The target was a bacterial transcriptional regulator of the TetR family. The binder, a nanobody, was modelled against a site made of helices and neighboring loops, where alanine-rich surface lies among charged side chains and prolines.

Target sequence: MATTENTDLQDTAPQGRIRRENRERILKAAELVFAEAGRAGATMADIAERAGLPKANLHYYFGTKEDLYRAVLDNILRLWLAPIDSLRPDADPAAALTAYVAAKMEASRSRPAASKVFANEILHGAAQVQEFLAKDLRRLVDAKAAVIDGWIAAGRMAPLDARQFLFMIWAVTQHYADFNVQVAALLGRKKLTRSDFDRITREVVRMVLRAAGLPEPPPHP

Starting nanobody: EVQLVESGGRLVRTGGSLRLSCAASGRLSDFFAIGWFRQAPGKEREVVAAILVSASIPWHADFVKGRFTISRDNAKNTVYLQMNSLKPEDTAVYYCAATKKAFFSVDAYDYWGQGTQVTVSS

Residues are numbered sequentially along each chain, without an antibody numbering scheme. The site included a helical face from A94 to E106, the nearby P83 and S86, and a loop carrying R88, D90, A91 and D92. It continued over a second helical stretch, R194 to V205, and onto the proline-rich tail around P217 and P218.

All structures and binding effects described here were computed, and none was measured. Each mutant was compared with the template, meaning the best design up to that point.

## Mutant 1: D107->P

The substitution D107->P in CDR3 was computed to be strongly unfavorable. In the template, D107 formed a salt bridge with target R88. Proline has no charge to offer the arginine and also restricts the backbone, so either effect could have contributed. The mutant could not be placed reliably on the target, and the starting design remained the template.

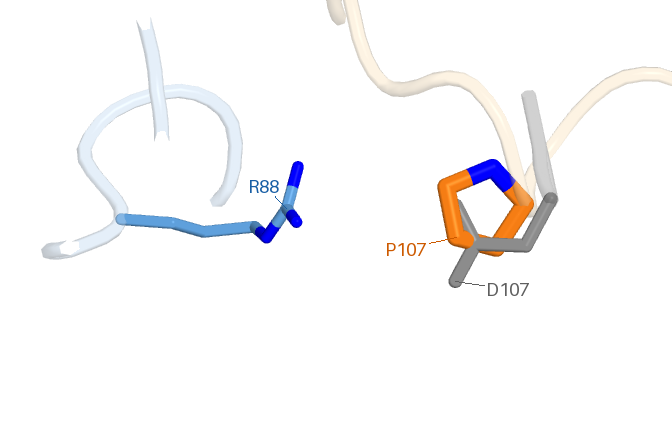
D107->P beside target R88, with the old side chain in gray, the new one in orange and the target in blue. Dashes in these pictures mark polar contacts in a single prediction; only those that persist from model to model count as bonds in the text.

## Mutant 2: I57->T

Predicted affinity was much lower with I57->T in CDR2, and isoleucine was retained. I57 lay against target R202, V205 and P217, where the second helical stretch meets the tail. Valine, proline and the carbon chain of arginine make a largely nonpolar surface, which the smaller, more polar threonine probably suited poorly. That inference rested on the old contacts, since the mutant's binding geometry was uncertain.

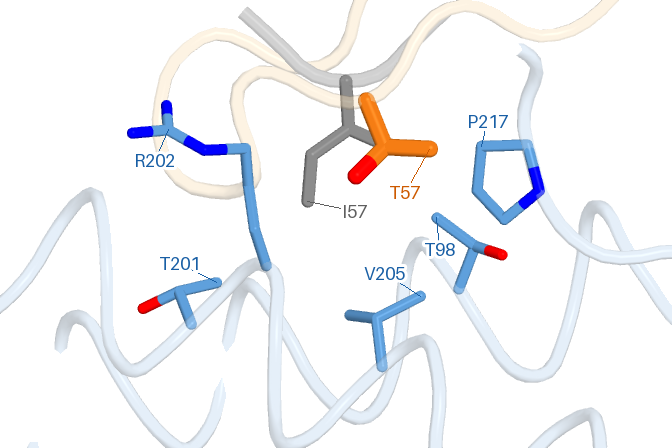
I57->T, with the mutant laid onto the template's pose, among target T98, T201, R202, V205 and P217.

## Mutant 3: A55->I

A55->I, also in CDR2, was expected to hurt binding severely and was not kept. A55 sat against target D198 and T201, while its backbone made hydrogen bonds to D198 and R202. A loop that approaches a helix this closely may have little room for a bulky, branched side chain. No dependable model of the mutant complex was obtained to confirm this.

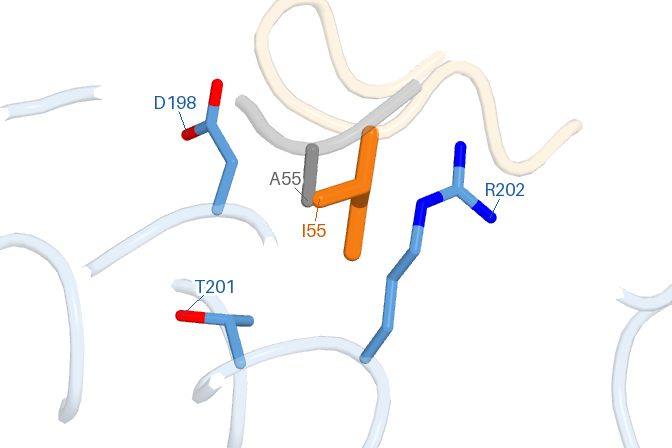
A55->I next to target D198, T201 and R202.

## Mutant 4: F32->W

The calculation disfavored F32->W in CDR1, leaving the template unchanged. F32 covered target A99, A102 and A103, whose short side chains make a shallow hydrophobic patch suited to a flat ring. Tryptophan is also aromatic, but its larger ring system may have fitted the available space less well. Where it would sit could not be established with confidence.

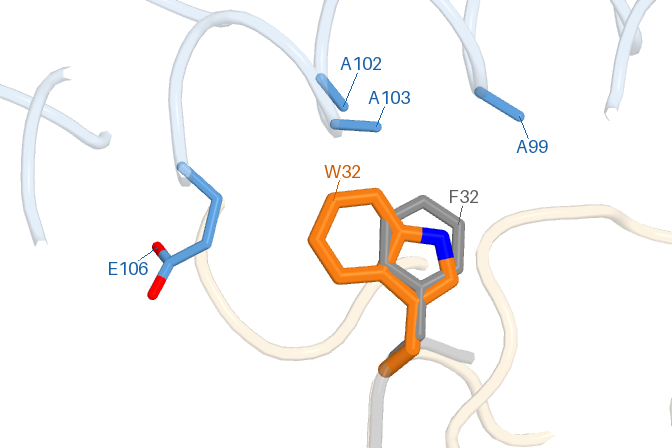
F32->W with target A99, A102, A103 and E106.

## Mutant 5: S105->M

The substitution S105->M in CDR3 was computed to be favorable, and this mutant became the template. Serine had made a hydrogen bond to target R88, whereas methionine lay against D90 and A91 further along the same loop. The longer, flexible side chain seemed to gain more by covering this surface than it lost with the hydroxyl group.

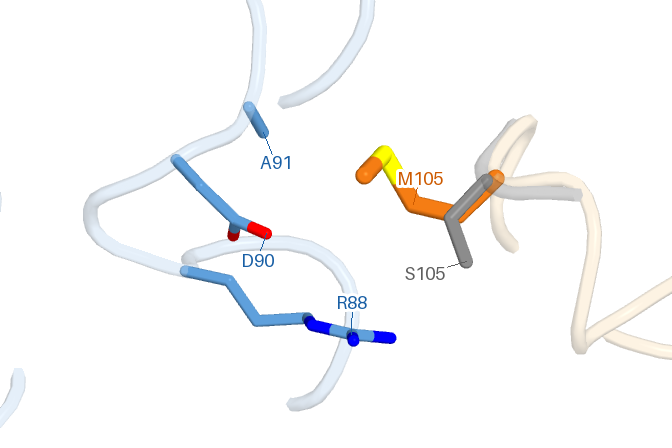
S105->M beside target R88, D90 and A91.

## Mutant 6: F32->M

On the template carrying M105, F32->M lowered predicted affinity sharply and was dropped. The substitution removed the ring that had rested on target A99, A102 and A103, and the resulting complex was too uncertain to assign new contacts. Methionine is hydrophobic but lacks a broad, rigid face. Together with the tryptophan result, this suggested that the alanine patch preferred both the shape and the size of phenylalanine.

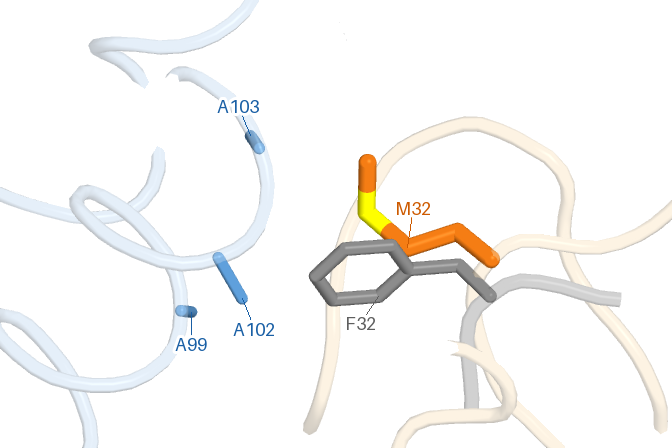
F32->M over target A99, A102 and A103.

## Mutant 7: A55->I

In the M105 background, A55->I was strongly disfavored by the calculation, so alanine stayed. Here A55 touched target D198 and T201 and made a backbone hydrogen bond to R202. The isoleucine mutant again had no trustworthy placement. The change in CDR3 had apparently done nothing to relieve the suspected crowding in CDR2.

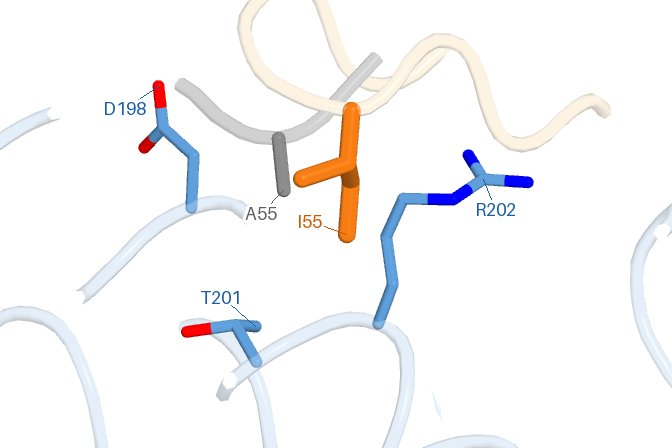
A55->I in the M105 background, with target D198, T201 and R202.

## Mutant 8: L52->V

L52->V in CDR2 was expected to help binding and was carried forward with M105. Leucine had only grazed target T98 and A102 in the template. Valine settled against target A102, and binder W59 gained a contact with target A94. The shorter side chain may have let this face of the nanobody seat better on the helix, which would account for an effect beyond the substituted position.

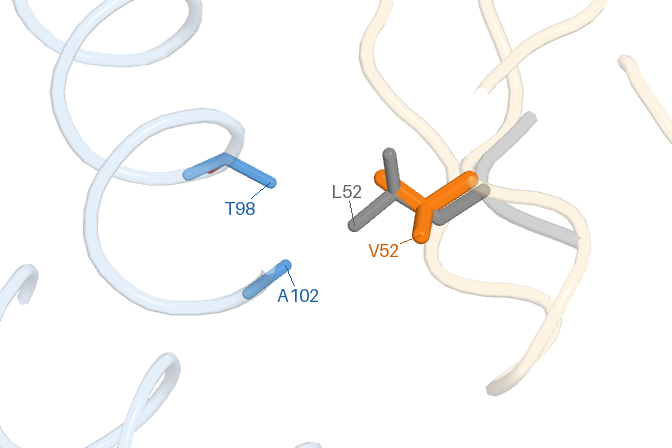
L52->V near target T98 and A102.

## Mutant 9: F103->S

Predicted affinity was much higher with F103->S in CDR3, which joined V52 and M105 in the template. Phenylalanine had rested on target S86, while serine made only glancing contact with target A99. These contacts did not explain so large a gain. One possibility was that the bulky ring had been awkward for the loop to accommodate in the complex.

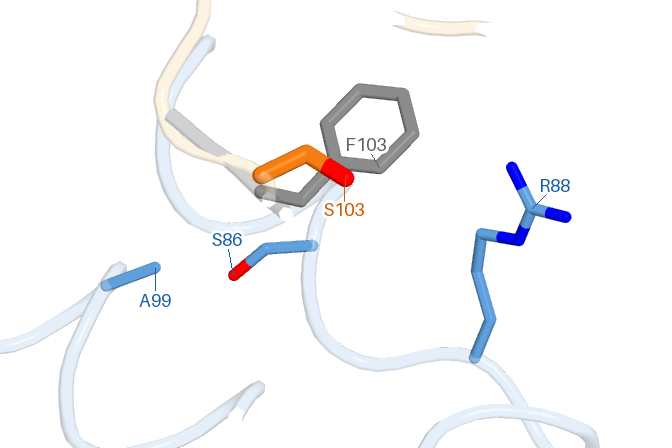
F103->S with target S86, R88 and A99.

## Mutant 10: S54->V

S54->V in CDR2 left predicted affinity essentially unchanged and was not adopted. In this template, S54 lay just within reach of target E106, R194 and D198. Valine made closer contact with E106, but a small nonpolar group probably had little to gain among these charged side chains.

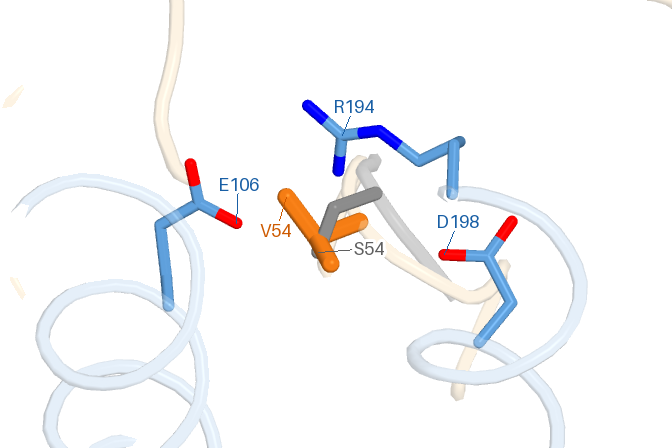
S54->V among target E106, R194 and D198.

## Mutant 11: P58->M

The calculation was indifferent to P58->M in CDR2, and the template kept its proline. P58 lay against target P217 and P218, whereas methionine contacted P218 alone. The tail appeared to accept either nonpolar side chain, and the rigidity of the binder's proline did not seem essential.

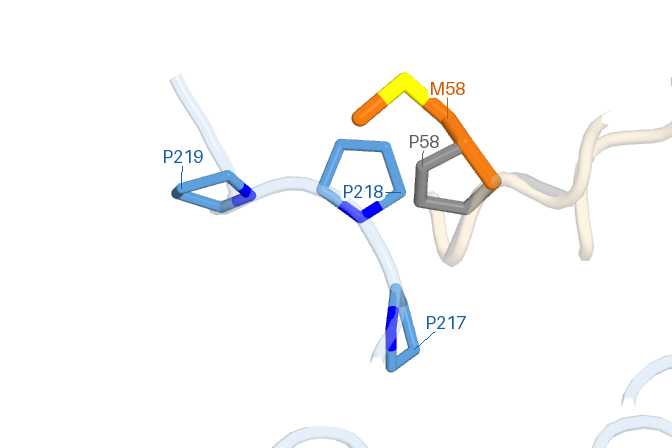
P58->M alongside target P217, P218 and P219.

## Mutant 12: A102->M

A102->M in the binder's CDR3 was computed to be unfavorable and was set aside. The alanine touched target P83. Methionine kept that contact and also reached target A82 and A103, so the contacts alone did not account for the decline. Fitting the longer side chain may have cost more in strain or lost flexibility than the extra contact returned.

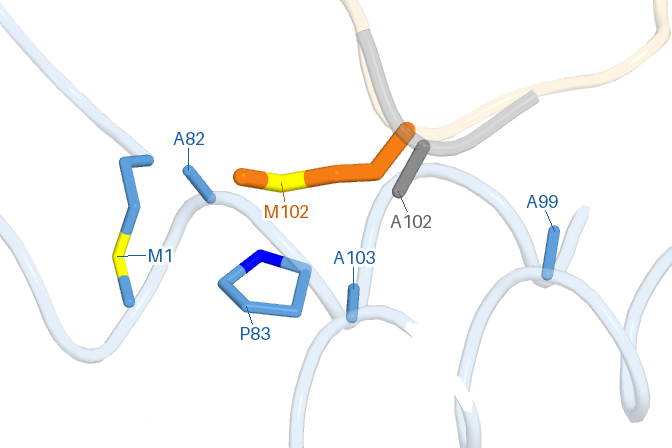
Binder A102->M with target M1, A82, P83, A99 and A103.

## Mutant 13: F104->V

F104->V in CDR3 was expected to hurt binding, and phenylalanine was retained. Its ring spanned target A95, T98 and A99, of which valine reached only A95. Elsewhere, binder V52 lost its contact with target A102, while binder I57 gained one with target T98. Valine was probably too short to cover successive turns of the helix, and the accompanying rearrangement did not appear to compensate.

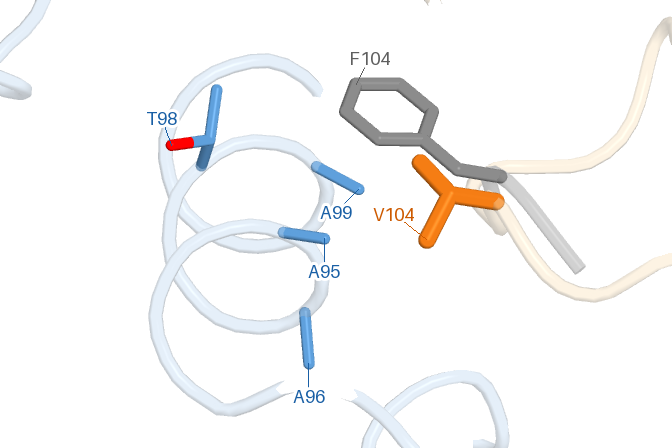
F104->V against target A95, A96, T98 and A99.

## Mutant 14: A55->I

With V52, S103 and M105 in place, A55->I gave a much lower predicted affinity and was rejected. This time the contacts could be examined. Isoleucine preserved alanine's contacts with target D198 and T201, as well as the backbone hydrogen bond to R202. The losses were elsewhere: binder I57 parted from target T201, binder P58 from target P217, and binder F104 from target A99. This pattern suggested that isoleucine acted as a wedge, holding other parts of the nanobody away from the surface.

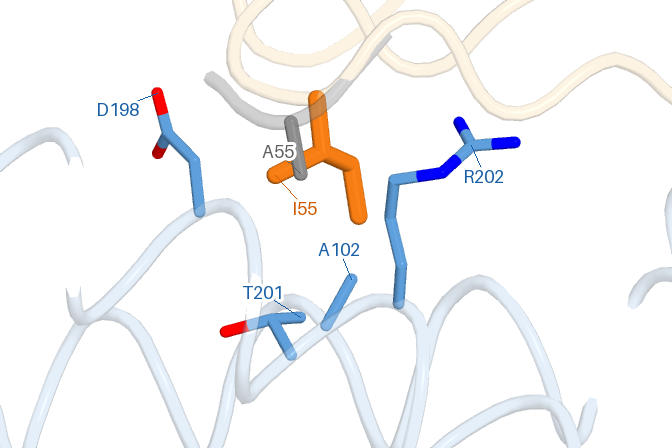
A55->I with target A102, D198, T201 and R202.

## Mutant 15: A55->P

A55->P was computed to be roughly neutral, and the template did not change. Proline lay against target D198, T201 and R202, although the backbone hydrogen bond to R202 was gone and binder I57 no longer touched target T201. Neither interaction therefore seemed indispensable. Compared with isoleucine, the compact proline ring disturbed less of the surrounding interface, consistent with a limit on how far a side chain could project here.

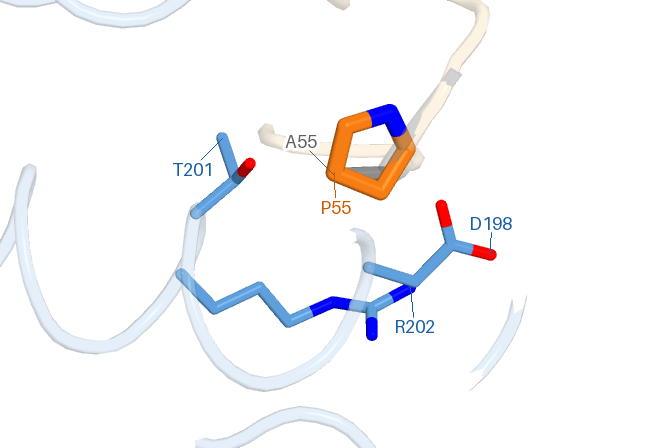
A55->P next to target D198, T201 and R202.

## Mutant 16: S54->H

S54->H was expected neither to help nor to hurt, so serine stayed. In place of serine's marginal contacts with target E106, R194 and D198, histidine lay against R194 and formed a hydrogen bond with it. Such a bond can be worth little when it replaces interactions with water. As with valine, a closer contact at this position brought no clear predicted benefit.

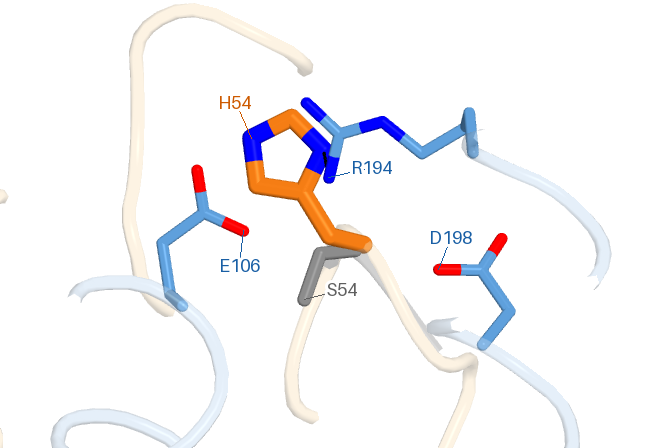
S54->H among target E106, R194 and D198.

## The resulting design

The best design carried L52->V + F103->S + S105->M. Its predicted affinity was much higher than that of the starting nanobody, and its interface was modelled with confidence.

Final sequence: EVQLVESGGRLVRTGGSLRLSCAASGRLSDFFAIGWFRQAPGKEREVVAAIVVSASIPWHADFVKGRFTISRDNAKNTVYLQMNSLKPEDTAVYYCAATKKASFMVDAYDYWGQGTQVTVSS

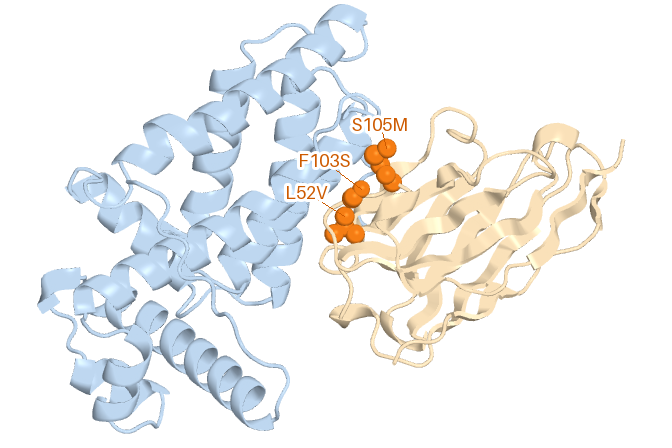
The whole final complex, with the target in pale blue, the binder in pale orange and the side chains of V52, S103 and M105 as orange spheres.

## What this target wants from a binder

The predictions favored nonpolar side chains sized to fit the target's helices. Phenylalanine was preferred at binder position 32, over target A99, A102 and A103, and at position 104, over target A95, T98 and A99. Valine was better than leucine at binder position 52, and I57 suited the surface formed by target T201, R202, V205 and P217. Binder W59 contacted target A94 and A95 and hydrogen-bonded to D92, but its contribution was not tested by substitution.

At the target's R88 to D92 loop, the calculation favored binder D107 for its salt bridge with R88 and binder M105 for contact along R88, D90 and A91. Binder D62 remained close to the like-charged target D92, a possible repulsion that also went untested.

Compact residues were favored at three binder positions: alanine or proline at 55, alanine at 102 and serine at 103. Positions 54 and 58 tolerated the alternatives tried without gaining from them. The predictions argued against isoleucine at 55, methionine at 102 and phenylalanine at 103, all of which add bulk. They also disfavored tryptophan or methionine at 32, threonine at 57, valine at 104 and proline at 107.